A minibinder for a YbgC/FadM family thioesterase

The target was a YbgC/FadM family acyl-CoA thioesterase from an Omnitrophica bacterium.

Target sequence: MAHRLRRKIYYHDTDAGGVVYYANYLKHFEEARTEFLADNGVDINMLMQKGIWFVVKGIEVNYRKPARYSDLIDISTGITKLKHVSIDFLQEARKGDELLVSARTVLVCVDSGFRACQIPEEVEECLRK

Starting binder sequence: SFDIFVRAFLDAFDGEDLRELMKQNNGDIRIYAEFDLETGRAIAKIYDKDDNLLAKKEFSIRS

A model of the two together, with the target as the first chain:
């Protein structure tokens, strides 16, 4: 199951040479994960109001090719593993068919005490397909 | 609030240093990082395309 978010690269996304700052991919991927969850019925803001967060436990990002000003980038997002306390994501940024960046991210569910907690059953049900 | 780890990671790595590593490696690098919830400590490693370690940093994620 994959979700796609299309983004255009602007000057503020790039360095002086017109290449996207590596850090901006992390922001793009975070935005895409938020949209993926929302599209599957998981509202992060509502969970936060209940004292539940998803935080990054680990991330691996493979940068292969640069993107430049005015490039049109498709970010795909999918879950590769859903556990009781964590979600593994695979995200890819592509320019057409060309893979530019890939990321594997593990989010862990935590409570207000910043302790790992079980993902609410209703959230798990939204994410299982 | 959403990505406290990413913010701490970006604060720990000087943007100029990481940009230089990207430039020296034609943009072909791998970043690995993980966070220990129990200790609040994190570690990040940066590798080139041949899996040589280019940089390693330990940092704290504290609110």
């Amino acid at each position: 199951m994959a979700h796609r978010l299309r983004r255009k690269i602007y000057y503020h996304d790039t360095d002086a040479g017109g290449v996207v700052y590596y850090a901006n991919y992390l922001k793009h991927f975070e935005e895409a994960r938020t949209e993926f969850l929302a599209d599957n019925g998981v509202d992060i803001n509502m969970l936060m109001q209940k004292g539940i967060w998803f935080v990054v436990k680990g991330i691996e990002v493979n940068y292969r090719k640069p993107a430049r000003y005015s490039d049109l980038i498709d970010i795909s997002t999918g879950i590769t593993k859903l556990k009781h306390v964590s979600i593994d994501f695979l995200q890819e940024a592509r320019k057409g068919d060309e893979l530019l960046v890939s990321a594997r991210t593990v989010l862990v569910c935590v409570d207000s005490g910043f302790r790992a907690c079980q993902i609410p059953e209703e959230v798990e049900e939204c994410l299982r397909k | 609030s959403f990505d406290i780890f990413v913010r701490a990671f970006l604060d720990a790595f000087d943007g100029e240093d990481l940009r230089e590593l990207m430039k020296q490696n034609n943009g072909d690098i791998r970043i690995y990082a993980e966070f220990d919830l129990e200790t609040g400590r994190a570690i990040a490693k940066i590798y080139d395309k041949d899996d040589n370690l280019l940089a390693k940093k330990e940092f704290s994620i504290r609110s």

All structures and changes in binding were predicted by computer, and none was measured in the laboratory.

The first design combined Phe5Asn and Arg19Tyr. Phe5, in the binder's first helix, had rested against target Val56 and Ile59; Arg19, in its second, had touched target Asp15 and hydrogen-bonded to Tyr21. Predicted binding was essentially unchanged, and the starting binder remained the current lead. Asn5 hydrogen-bonded to the target's Val56 backbone, and Tyr19 to target Asp15 while still touching Tyr21, perhaps offsetting the lost interactions.

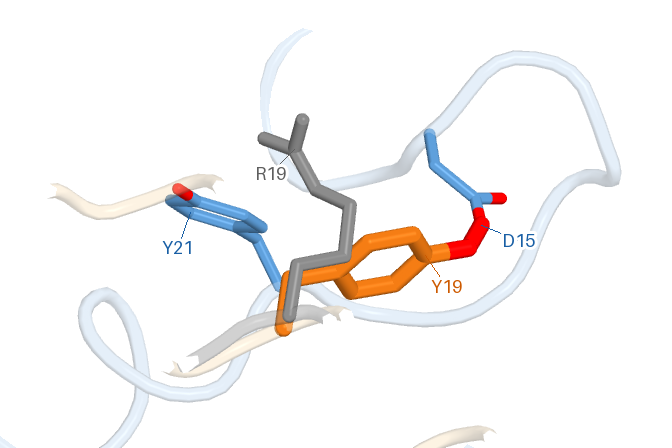
Arg19Tyr beside target Asp15 and Tyr21, with the old side chain gray, the new one orange and target residues blue. Dashes in these pictures mark polar contacts in a single prediction; the text follows the consensus of the predictions, so the two can differ.

Gly15Asp, in the second helix, came with Asp28Glu, in the following loop. Gly15 had lacked a steady contact, while Asp28 had formed a salt bridge with target Arg64. The design was predicted to bind more tightly and became the current lead. Binder Asp15 lay against target Tyr21 and hydrogen-bonded to it; Glu28 touched Arg64 without the salt bridge. A carboxylate suits a tyrosine hydroxyl, making Asp15 a plausible contributor, but neither mutation was tested alone.

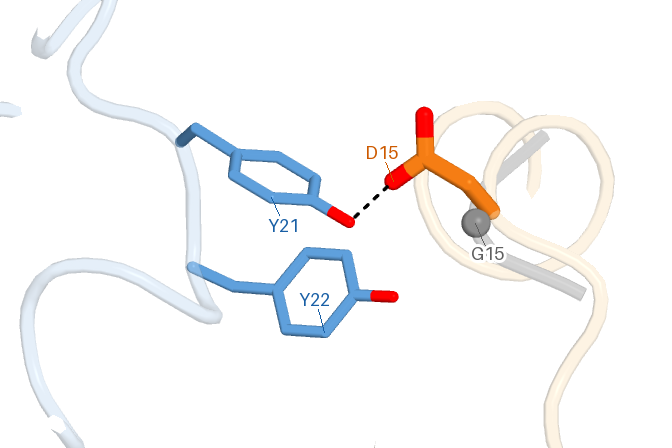
Gly15Asp with target Tyr21 and Tyr22.

Arg30Thr replaced a binder strand residue that had touched target Asn62 and formed a salt bridge with Glu60. It was predicted to be helpful and was kept. Thr30 still touched Glu60 and hydrogen-bonded to target Asn62 and Arg64. Threonine favors strands, and its short polar side chain probably fitted this surface better than flexible arginine.

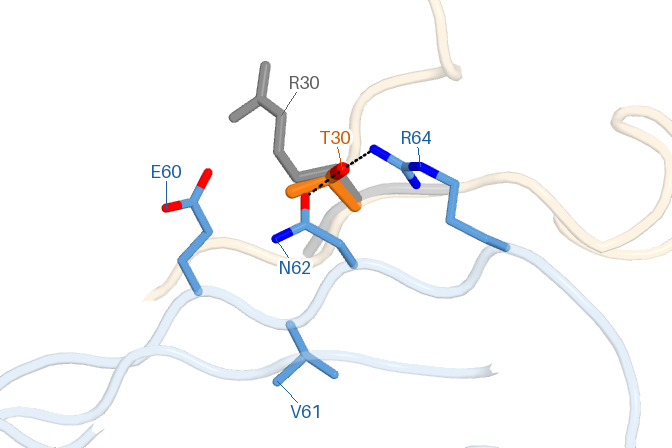
Arg30Thr with target Glu60, Val61, Asn62 and Arg64.

Asp15Glu was paired with Ala33Ile. Binder Asp15 had hydrogen-bonded to target Tyr21 and Tyr22, and Ala33, in the strand, had paired its backbone with target Ile59. Predicted binding weakened, and both were dropped. Ile33 preserved the pairing, but Glu15 lost the tyrosine hydrogen bonds. Its extra length may have misplaced the carboxylate, although isoleucine could also have contributed.

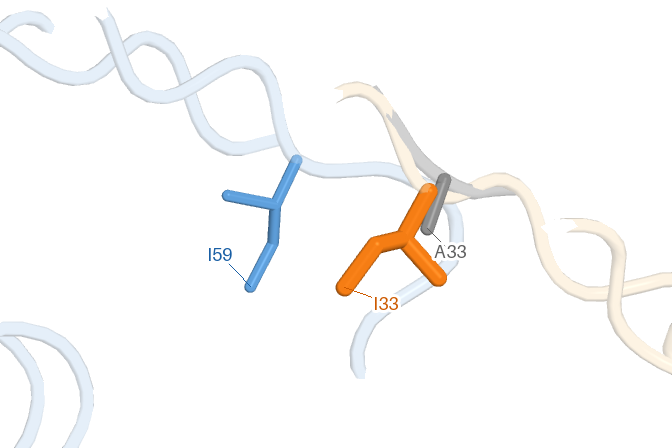
Ala33Ile with target Ile59.

Further along the strand, Phe35Arg removed a ring that had lain against target Val55, Val56 and Lys57. The design was more likely to bind, by the model, and became the current lead. Arg35 maintained backbone pairing with Lys57 and hydrogen-bonded to the Val56 backbone, suggesting that a long hydrogen-bond donor suited this spot better than a nonpolar ring.

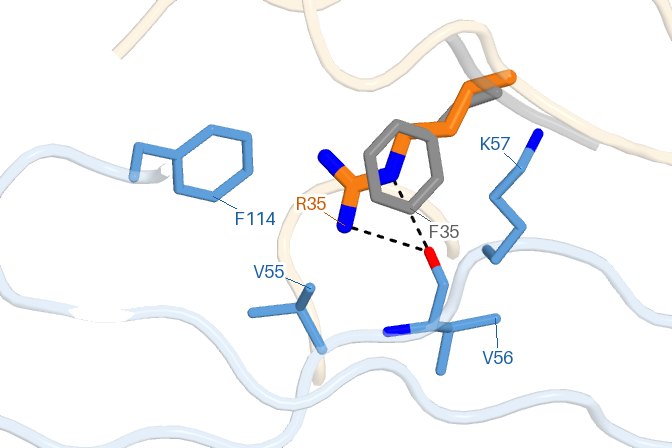
Phe35Arg with target Val55, Val56, Lys57 and Phe114.

Lys23Arg and Ala33Leu followed. Lys23, in the second helix, had no lasting target contact, while Ala33 had nestled against target Ile59. Tighter binding was predicted, and both were carried forward. Arg23 remained out of contact, Leu33 retained only backbone pairing with Ile59, and binder Glu34 gained a salt bridge with target Lys57. The strand may have settled differently, but neither mutation could be credited separately.

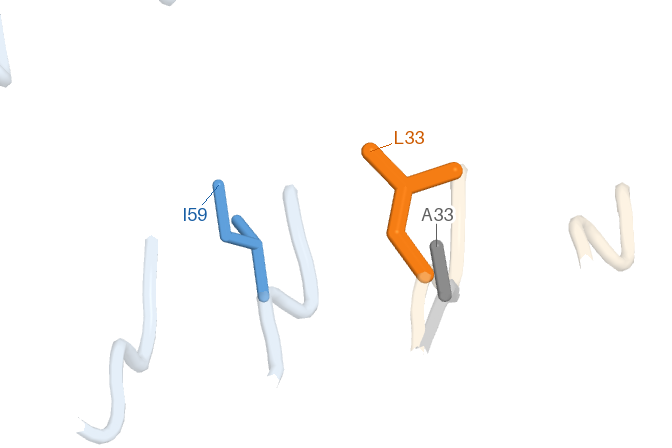
Ala33Leu with target Ile59.

Arg19Ala was combined with Ser63His. Arg19 had leaned on target Tyr21; Ser63, at the binder's C-terminus, had no steady partner. The pair was predicted to be harmful and was discarded. His63 reached target Phe114, but binder positions 19 and 15 both lost contact with Tyr21, suggesting that arginine had helped seat the second helix.

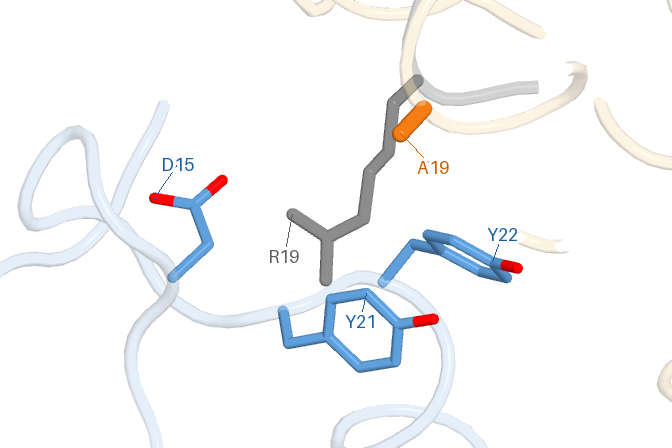
Arg19Ala with target Asp15, Tyr21 and Tyr22.

Ser63His alone then replaced the unengaged terminal serine. It was predicted to be harmless but was not adopted. Histidine again touched target Phe114, to no evident benefit, pointing to Arg19Ala as the cause of the preceding loss.

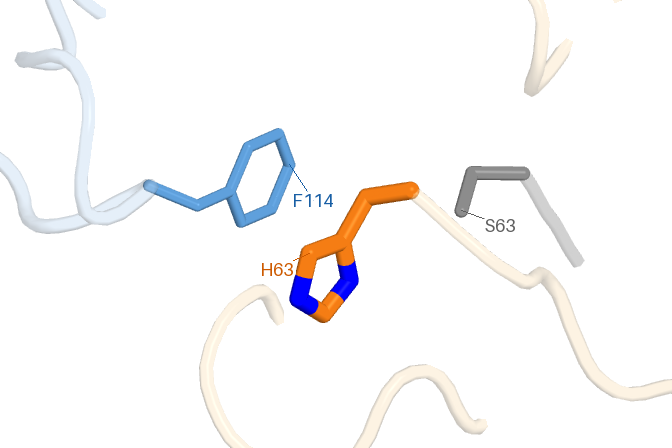
Ser63His near target Phe114, with the old binder laid onto the new pose.

Ser63His was next paired with Val6Leu, at a first-helix position that had touched target Leu26. Predicted binding stayed about level, and the current lead stood. Leu6 only grazed target Leu26, Val56 and Ile59, and His63 found no steady partner. The larger leucine apparently offered no better fit.

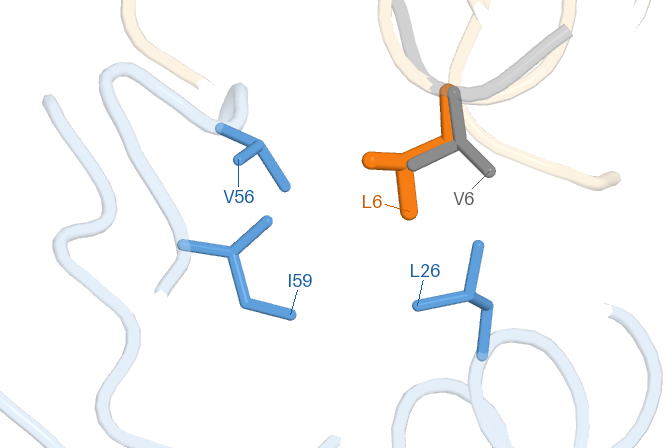
Val6Leu with target Leu26, Val56 and Ile59.

Another design joined Arg19Ala, removing the side chain against target Tyr21, with Glu38Gln, at a loop position without steady contacts. It was predicted to bind more weakly and was set aside. Ala19 merely brushed target Tyr22, Gln38 stayed free, and binder Ile29 and Thr30 lost hydrogen bonds to target Arg64. Alanine again seemed too short for position 19.

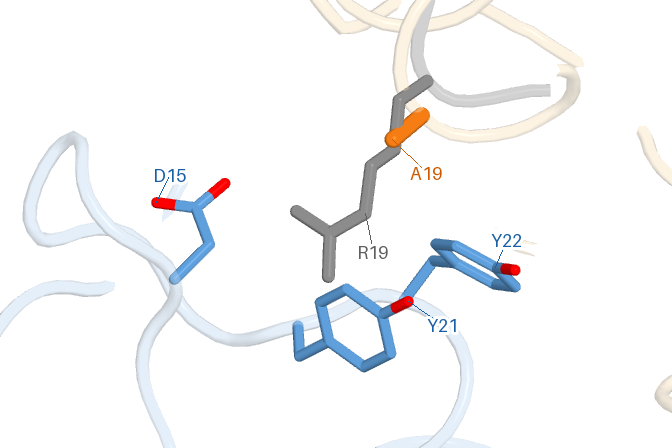
Arg19Ala beside target Asp15, Tyr21 and Tyr22.

Asp36Glu and Glu38Gln altered strand and loop residues that had not steadily engaged the target. They were predicted to be harmless, and neither was kept. Glu36 remained unengaged, while Gln38 hydrogen-bonded to the target's Phe114 backbone, a bond that perhaps only replaced one with water.

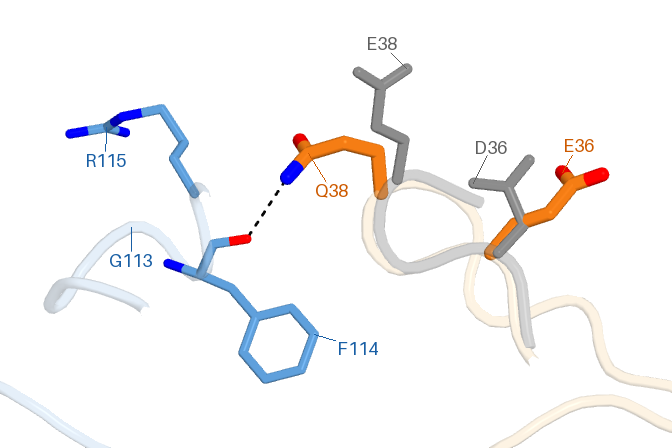
Glu38Gln and Asp36Glu with target Gly113, Phe114 and Arg115.

Leu37Pro changed a loop residue that had sat against target Lys57, Val108 and Phe114. The design was less likely to bind, by the model, and was dropped. Pro37 touched only target Val55, and binder Arg35 lost a backbone hydrogen bond to Lys57. Proline probably lacked leucine's reach and constrained the neighboring strand.

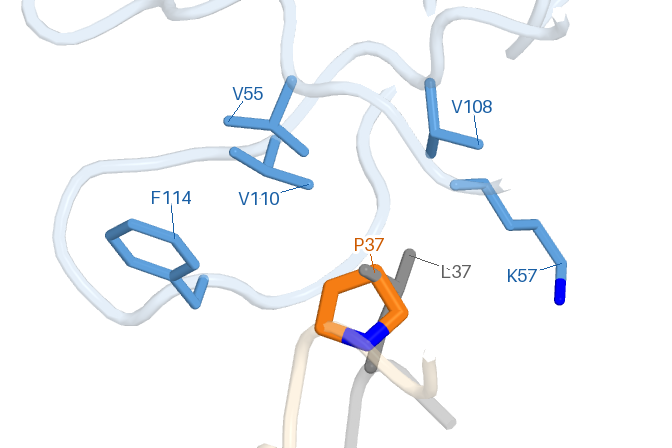
Leu37Pro with target Val55, Lys57, Val108, Val110 and Phe114.

Met22Ala shortened a second-helix side chain that had spanned target Tyr22 and Tyr63. Weaker binding was predicted, so methionine stayed. Ala22 reached only Tyr22, and binder Asp15 lost its tyrosine hydrogen bonds. Methionine likely filled the space by the aromatic rings and steadied the helix.

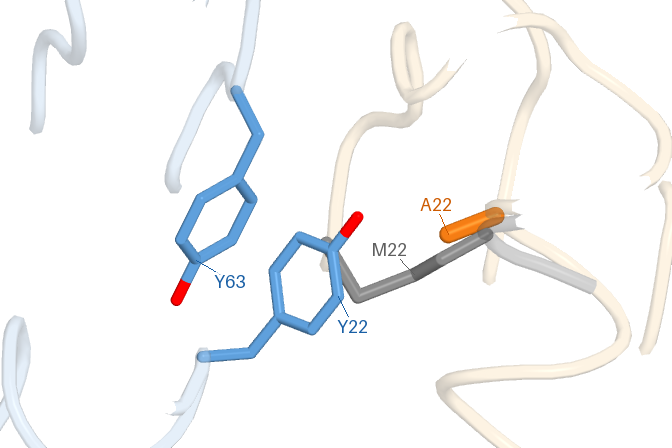
Met22Ala with target Tyr22 and Tyr63.

Met22Val put a branched side chain in place of the same tyrosine-spanning methionine. It too was predicted to be harmful and was rejected. Val22 touched target Tyr22 but missed Tyr63, suggesting that nonpolar character was insufficient without length.

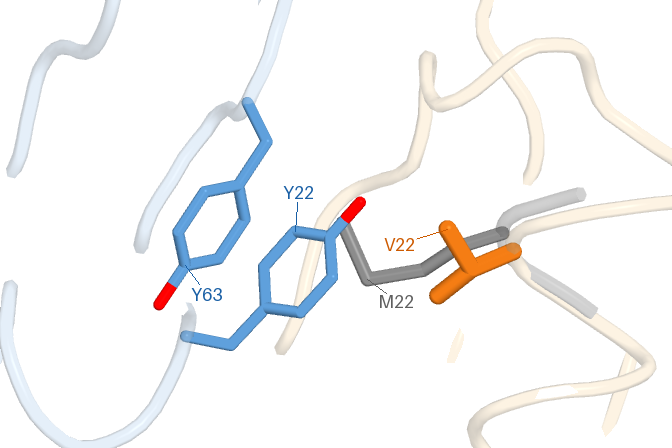
Met22Val with target Tyr22 and Tyr63.

Gly27Leu enlarged a loop residue that had only skimmed target Tyr63 and Arg64. Predicted binding hardly moved, and glycine was retained. Leu27 met target Pro66, a contact perhaps too peripheral to matter.

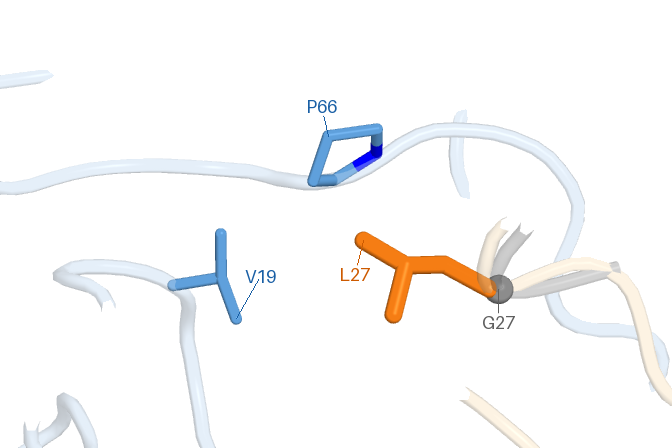
Gly27Leu with target Val19 and Pro66.

Glu38Gln alone removed the charge from the unengaged loop glutamate. It was predicted to be harmless and was not adopted. Gln38 made only glancing contact with target Phe114 and Arg115. This implicated Arg19Ala in the loss when the two were combined.

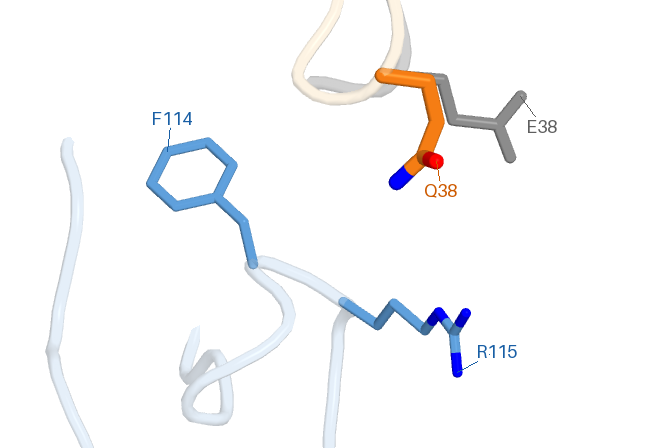
Glu38Gln with target Phe114 and Arg115.

Leu10Thr accompanied Leu37Phe. Leu10, in the first helix, had touched target Ala23, and Leu37 had met target Lys57, Val108 and Phe114. The design was predicted to bind more weakly and was discarded. Thr10 scarcely reached target Tyr22 and Ala23. Phe37 kept leucine's partners and added target Val55, but binder Glu34 lost its salt bridge. Poorer helix packing, crowding by the ring, or both could have been responsible.

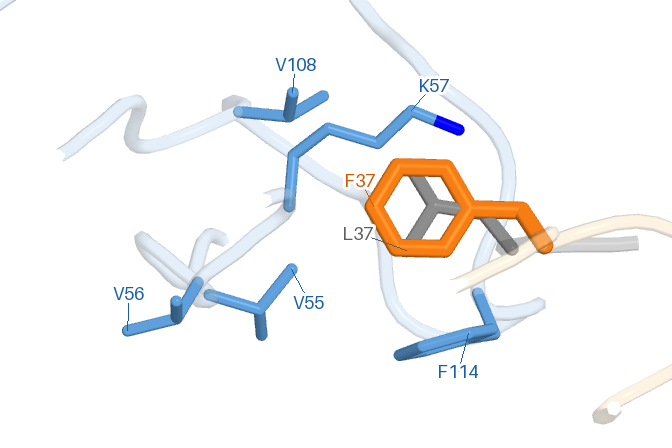
Leu37Phe with target Val55, Val56, Lys57, Val108 and Phe114.

The best design overall carried Gly15Asp, Lys23Arg, Asp28Glu, Arg30Thr, Ala33Leu and Phe35Arg. It was predicted to bind far more tightly than the starting binder, with a confidently modelled interface.

Final binder sequence: SFDIFVRAFLDAFDDEDLRELMRQNNGEITIYLERDLETGRAIAKIYDKDDNLLAKKEFSIRS

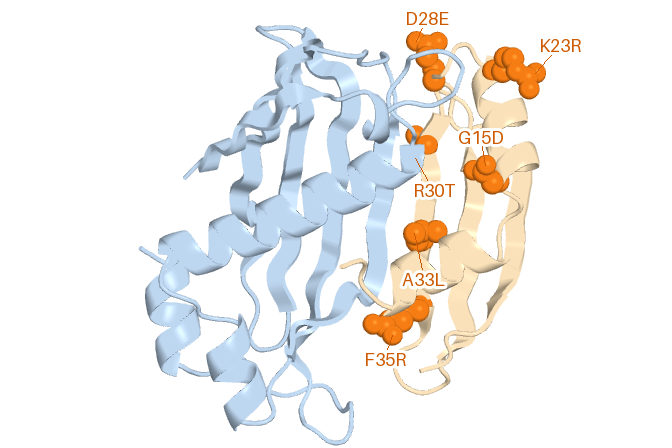
The final complex, with the target pale blue, the binder pale orange and side chains that differ from the start as orange spheres.

The predictions favored a binder strand whose positions 29, 31, 33 and 35 paired backbones with target Tyr63, Val61, Ile59 and Lys57. Along it, the clearest gains came from hydrogen-bonding side chains, a short threonine at 30 and a long arginine at 35. Against the target's Tyr21, Tyr22 and Tyr63, the favored helix offered a large side chain at 19, a long nonpolar one at 22 and probably aspartate at 15, although that residue, like binder Arg23, Glu28 and Leu33, was never tested alone. Binder Phe5, Val6, Leu10 and Leu37 supplied further nonpolar contacts. The predictions argued against alanine at 19, alanine or valine at 22 and proline at 37, and against the pairs Asp15Glu with Ala33Ile and Leu10Thr with Leu37Phe. Extra contacts from binder positions 27, 38 and 63 brought no predicted advantage.